The target was a cytochrome c domain-containing protein from Acidobacteriota.

Target sequence: MNAVLRCLWMIALTSTVCPSWLAAQSDAASLFKSKCVLCHAPDGSGNSPSGKALKAKDLRSEETQKKSDAELAQVITQGRNKMPAFGQKLNLGQIQQLVAYIHELAKK

Starting nanobody, numbered sequentially: QVQLQESGGGLVQAGGSLRLSCAASGSVTNPDGMGWYRQAPGKQREFVAISMFGSTYYAGSVKGRFTISRDNAKNTVYLQMNSLEPEDTAVYYCNVFWDAVYYWGQGTQVTVSA

Here is the predicted structure of the unmutated complex.
């Protein structure tokens, strides 16, 4: 059996291990690193040079986490105050992936 | 590796102008954030200006007097400082954000005499 067949066999045996959610999580981490970490820091705290200077929100806070997914997506799309708008740089799917990633930051 | 080359500091009389430059080289291309911080004697380092994601932001104390700009072909950020005041005297640091890492220049001294 070739490597492709072994990969399909592993996926079939562990269907809960390789969902599109896991792939989306990897893409969201890269997007967060490239687009968000400058101001929000790797842990989402906002404790970075630019984050402190521009008063970036702590993404792990109750204030952030109680917002609806639609509200978080709207902030990422349109920007707010000193946060740039990302609606012309990221598509809706990418923005939704970032929203899910922001919730994961609070679990750490 | 990333190398930052700062230039343009010096001594100037109040009301004068200086232009700072910081060229980023090495493995860096089109960094997401480039900016300036400063540290006066006995004070903490403070934000001056940043260019990021197509936008620019300034500290309130320098807005209207300082202008940040970039030359993306040269990976260079500039700070045009006009109407300089003695309280602008500080070491000015270039800051570059690349591949999730902040890089700092060595600093260039700006001294504004009364």
């Amino acid at each position: 059996m070739n490597a492709v067949l072994r990969c399909l066999w592993m996926i079939a045996l562990t269907s809960t291990v390789c969902p599109s959610w896991l792939a989306a999580q990897s893409d969201a981490a890269s997007l967060f690193k490239s687009k968000c970490v400058l101001c929000h820091a790797p842990d989402g705290s906002g404790n970075s040079p630019s984050g402190k200077a521009l008063k970036a929100k702590d993404l792990r806070s109750e204030e952030t986490q109680k917002k609806s997914d639609a509200e978080l997506a709207q902030v990422i799309t349109q920007g707010r105050n000193k946060m740039p708008a990302f609606g012309q740089k990221l598509n809706l799917g990418q923005i939704q992936q970032l929203v899910a990633y922001i919730h994961e930051l609070a679990k750490k | 590796q990333v190398q930052l080359q700062e230039s343009g500091g010096g001594l100037v009389q109040a009301g004068g102008s200086l232009r700072l430059s910081c060229a980023a080289s090495g493995s860096v291309t089109n960094p997401d954030g480039m900016g300036w911080y400063r540290q006066a004697p006995g004070k903490q380092r403070e934000f001056v200006a940043i260019s990021m994601f197509g936008s620019t932001y300034y500290a309130g104390s320098v807005k209207g007097r300082f202008t940040i700009s970039r030359d993306n072909a040269k990976n260079t950020v500039y700070l045009q400082m006009n109407s300089l005041e003695p309280e602008d005297t500080a070491v000015y640091y270039c800051n570059v954000f690349w591949d999730a890492v902040y890089y700092w220049g060595q600093g260039t001294q700006v001294t504004v005499s009364a």

All structures and binding outcomes here were predicted by computation, and none was measured.

The first step, F53M/F97V/Y102I, had an unfavorable predicted effect on binding. In the binder's CDR3, Y102 had packed against target L38, S48 and P49 and made two hydrogen bonds, whereas isoleucine only grazed L38. V97 lost target V37, M53 in CDR2 lost K35 and L38, and the pose shifted. Replacing three aromatic rings probably left too little surface against the target.

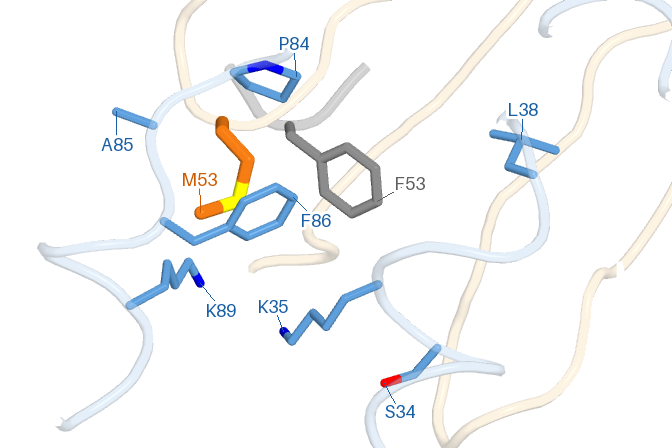
F53M near target K35, L38, P84 and F86, with the old side chain gray, the new one orange and target residues blue. In every panel, a dashed line is a polar contact in that particular model; only those that persist from model to model count as bonds in the text.

G33I/F53K/A100Q was predicted to bind far more weakly than the starting design. No reliable pose emerged, so any explanation is tentative. Isoleucine may have crowded CDR1 where glycine had just brushed target L38, while lysine put a positive charge into a largely nonpolar site beside target K35.

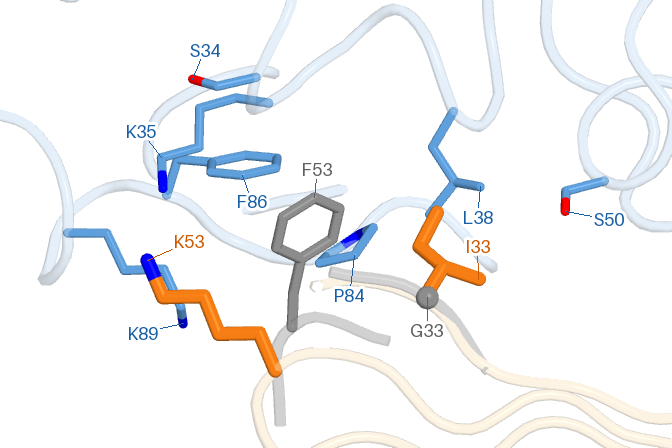
F53K and G33I laid onto the earlier pose, near target K35, L38 and F86.

D32S/Y102W showed better predicted binding and became the incumbent. Binder W102 gave up tyrosine's hydrogen bonds but packed against target L38, P49 and S50, suggesting that a broad ring could make up for them. Serine in CDR1, like the aspartate before it, barely reached target S34 and L38. Either mutation could have contributed.

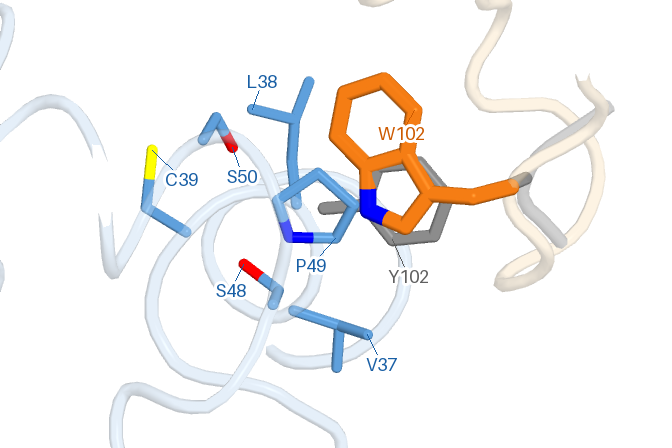
Y102W beside target L38, P49 and S50.

With A100Y/W102L, modelled binding was severely impaired, and no pose could be trusted. Leucine removed the broad ring lying on target L38 and P49, while tyrosine added considerable bulk where alanine had met target K33. Their effects could not be separated.

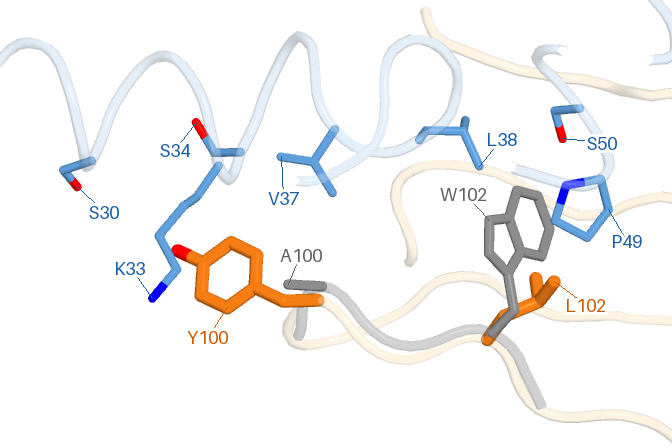
W102L and A100Y near target K33, L38 and P49.

The predicted affinity of I50L/F53W came out about even, so the incumbent stayed. In CDR2, L50 packed against target S50 and L54, which isoleucine had only skimmed. W53 kept target K35 and F86 but lost L38 and P84. Elsewhere, binder W102 gained a hydrogen bond and D99 lost its salt bridge to target K33, so gains and losses may have cancelled.

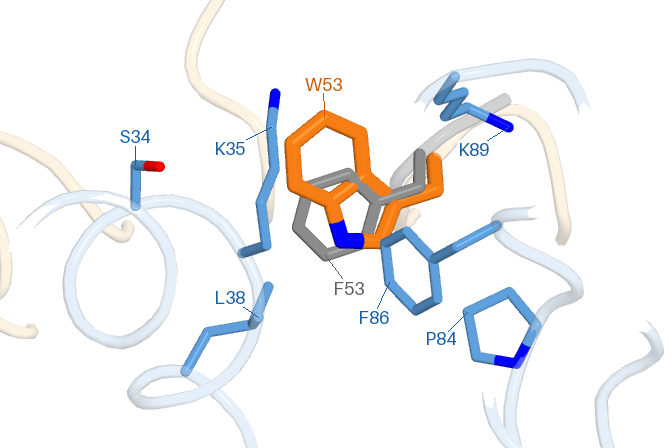
F53W among target K35, L38, P84 and F86.

Given Y57W/F97M/A100T, the binder was expected to engage the target less readily. W57 in CDR2 added a contact with target N81 but lost tyrosine's hydrogen bond to the K82 backbone, and binder F53 slipped off target P84. M97 kept target V37 and L38, and T100 added V37. The contacts offered no clear culprit.

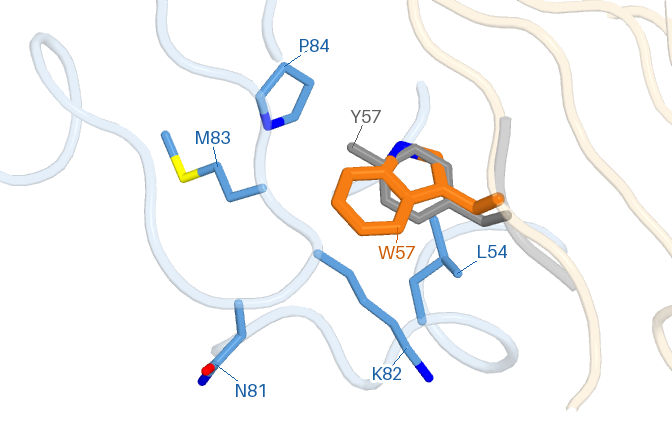
Y57W beside target L54, N81 and K82.

M52V/F97T/W102L had a strongly unfavorable predicted effect. All three side chains shrank and lost contacts. Binder M52 in CDR2 had reached target L38, C39 and P84, but valine reached only L38. T97 lost target V37, and L102 held only P49. The shorter side chains apparently could not cover this nonpolar surface.

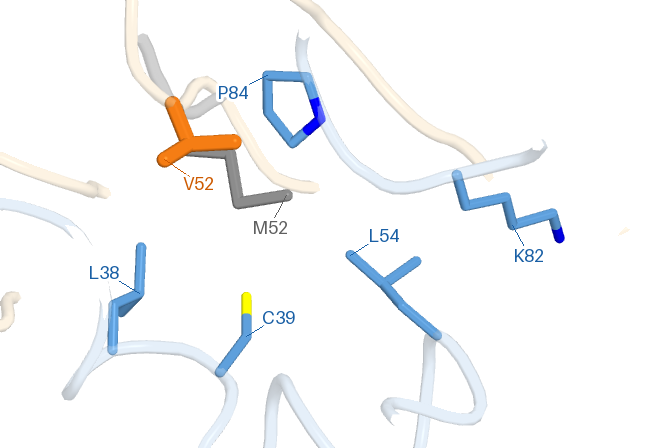
M52V near target L38, C39 and P84.

S32P/I50D/F97L was modelled as a far weaker binder than the incumbent, with no dependable pose. Aspartate placed a charge near target L38 and L54, where shedding its water would probably be costly. Proline may also have strained CDR1, and leucine offered target V37 and L38 less surface than phenylalanine.

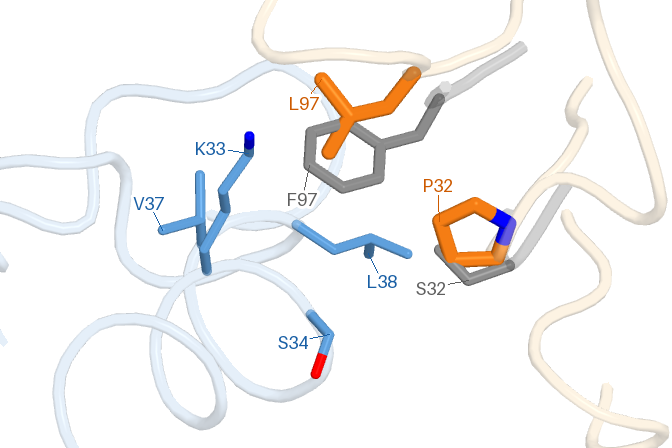
F97L and S32P laid onto the earlier pose, near target S34, V37 and L38.

S55Q/Y57H showed stronger predicted binding and was carried forward. In CDR2, S55 had made no lasting contact, but the longer glutamine reached target P84. H57 preserved the packing on target L54 and K82 without tyrosine's hydrogen bond, and binder M52 picked up L54. The wider CDR2 footprint plausibly helped, and that hydrogen bond appeared dispensable.

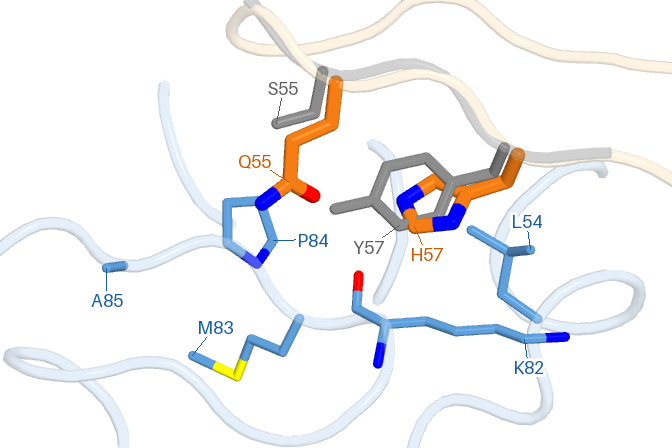
Y57H and S55Q beside target L54, K82 and P84.

Under P31F/V101E, predicted binding was essentially preserved, and the incumbent stayed. Neither binder position, one in CDR1 and one in CDR3, held a steady target contact before or after. That probably explained why such large chemical changes mattered so little.

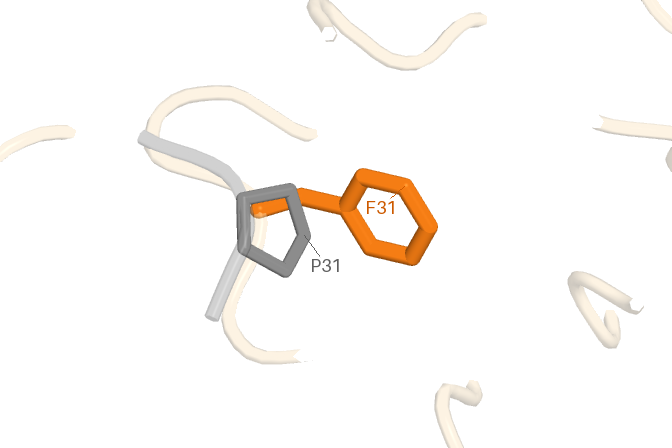
P31F, with no target residue close enough to draw.

The computed affinity of S32A/I50R/F53W came out far behind, without a credible pose. W53 had been tolerated alongside L50, and alanine was a small change at a marginal contact. Suspicion therefore fell on R50, which brought a long, charged side chain toward target L38 and L54.

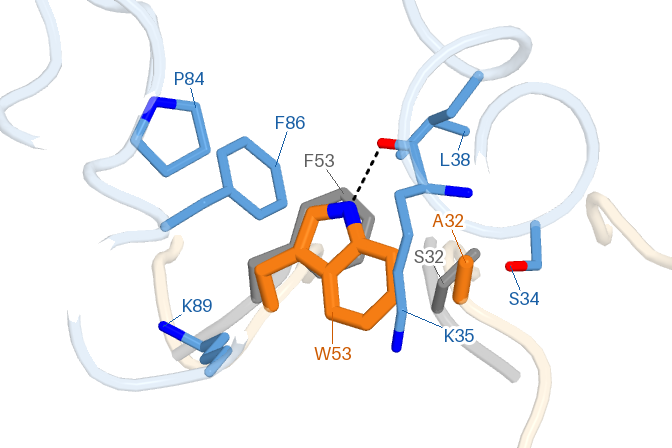
F53W and S32A near target S34, K35, L38 and F86.

With T29S/F97M/A100V, the binder was predicted to engage the target more readily, and it became the incumbent. V100 extended alanine's contact with target K33 to V37 and P42, a nonpolar pair suited to valine. M97 retained target V37 and L38, and S29 in CDR1 stayed off the interface. Binder S32 also gained a hydrogen bond to the target's S34 backbone. F97M had appeared in a losing combination too, making valine the likelier contributor, though it was never tested alone.

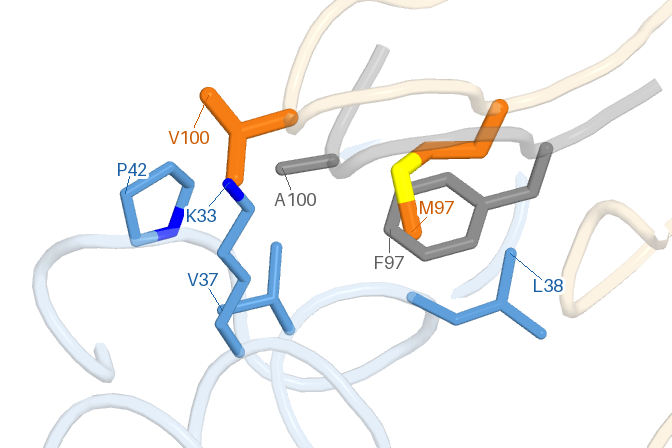
F97M and A100V against target K33, V37, L38 and P42.

The predicted effect of S32K/V100D was unfavorable. Binder K32 lost serine's hydrogen bond and sat close to the like charge of target K35. D100 still touched target K33 and P42, but lost V37 and formed no salt bridge. Repulsion and thinner nonpolar packing probably both counted.

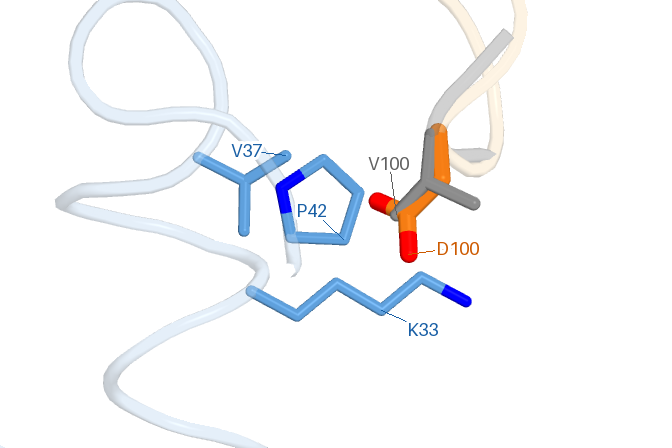
V100D beside target K33, V37 and P42.

G33S/H57Y/V100A was expected to bind far more weakly than the incumbent. Binder A100 lost target V37 and P42, and Y57 regained its hydrogen bond to target K82 without rescuing the design. S33 pressed against target L38 where glycine had left room, which may have disturbed CDR1, since neighboring S32 lost its hydrogen bond.

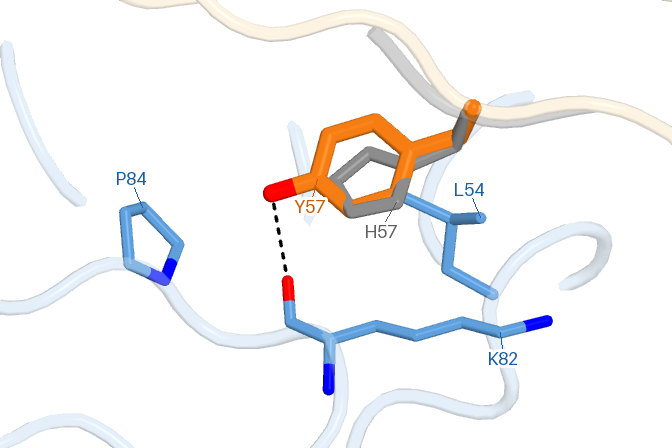
H57Y near target L54, K82 and P84.

I50S/W102F showed much poorer predicted binding and gave no convincing pose. Binder I50 had packed on target L54, while W102 had spanned V37, L38, P42, S48 and P49. A small polar serine and a narrower ring would probably cover both sites less well.

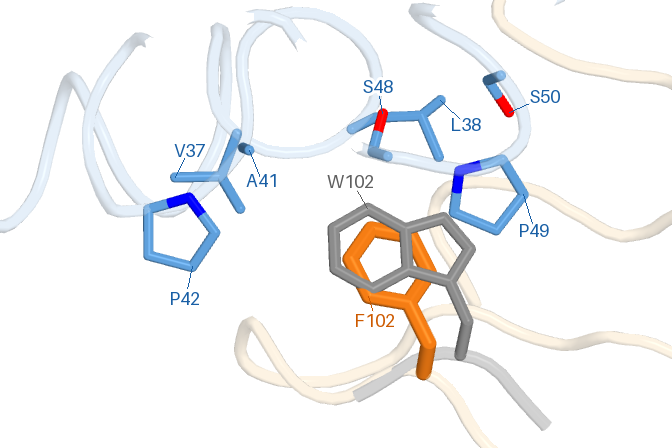
W102F among target V37, L38, P42, S48 and P49.

Modelled binding was badly impaired by N95L/W102M, again with no reliable pose. N95, at the base of the binder's CDR3, had only brushed target P49. Trading tryptophan's flat ring for flexible methionine seemed the larger loss, although L95 could not be cleared.

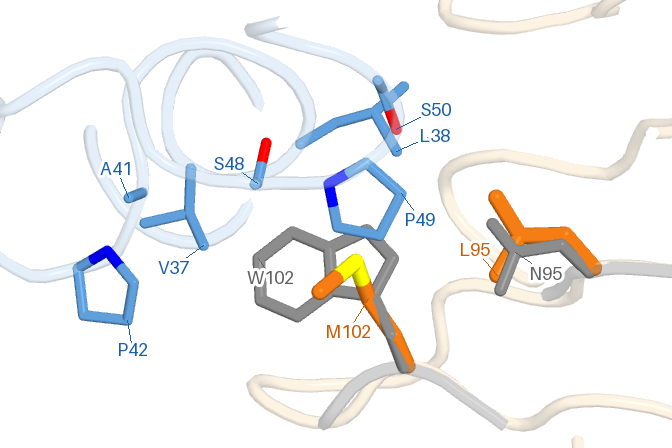
W102M and N95L laid onto the earlier pose, near target V37, L38 and P49.

The predicted affinity of I50V/F53M fell far behind the incumbent's. V50, one carbon shorter than isoleucine, hardly reached target L54. M53 kept target K35 and F86 but lost P84, as did binder M52, and S32 lost its hydrogen bond. Two conservative-looking mutations had apparently loosened CDR2's hold.

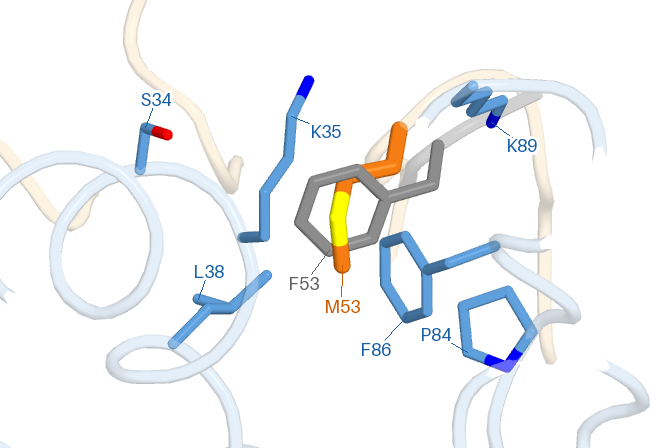
F53M near target K35, P84 and F86.

The best design overall carried T29S/D32S/S55Q/Y57H/F97M/A100V/Y102W. It had a confidently modelled interface and was predicted to bind far better than the starting nanobody.

Final sequence: QVQLQESGGGLVQAGGSLRLSCAASGSVSNPSGMGWYRQAPGKQREFVAISMFGQTHYAGSVKGRFTISRDNAKNTVYLQMNSLEPEDTAVYYCNVMWDVVWYWGQGTQVTVSA

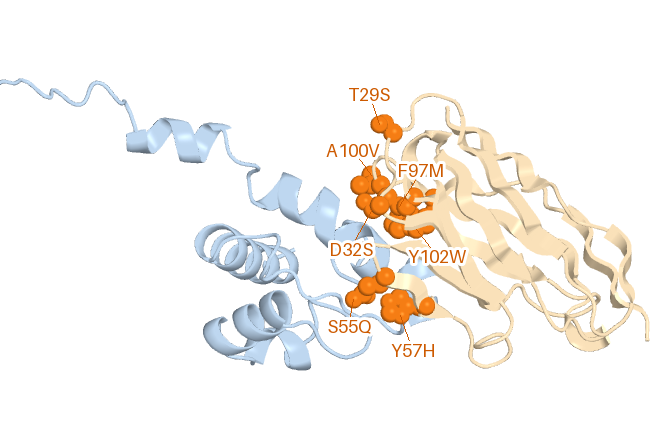
The final complex, with the target pale blue, the binder pale orange and side chains that differ from the start as orange spheres.

For this target, the predictions favored broad, mostly nonpolar coverage of the helical residues V37, L38, P49 and L54 and the loop around P84. In CDR3, that meant tryptophan at 102, methionine or phenylalanine at 97, and valine at 100. In CDR2, it meant isoleucine or leucine at 50, long methionine at 52, an aromatic ring at 53, and the Q55/H57 pair against target P84, L54 and K82. Binder framework residues Y37, F47 and W104, never varied, rested on target P49 and A53. Polar contacts complemented the packing, including binder S32's hydrogen bond to target S34 and D99's salt bridge to target K33.

The predictions disfavored designs with smaller side chains at binder positions 52 and 102, a short or charged residue at 50, a nonaromatic one at 53, a replacement for G33, or a positive charge near target K35. Because mutations always came in groups, these preferences remained inferences from combinations.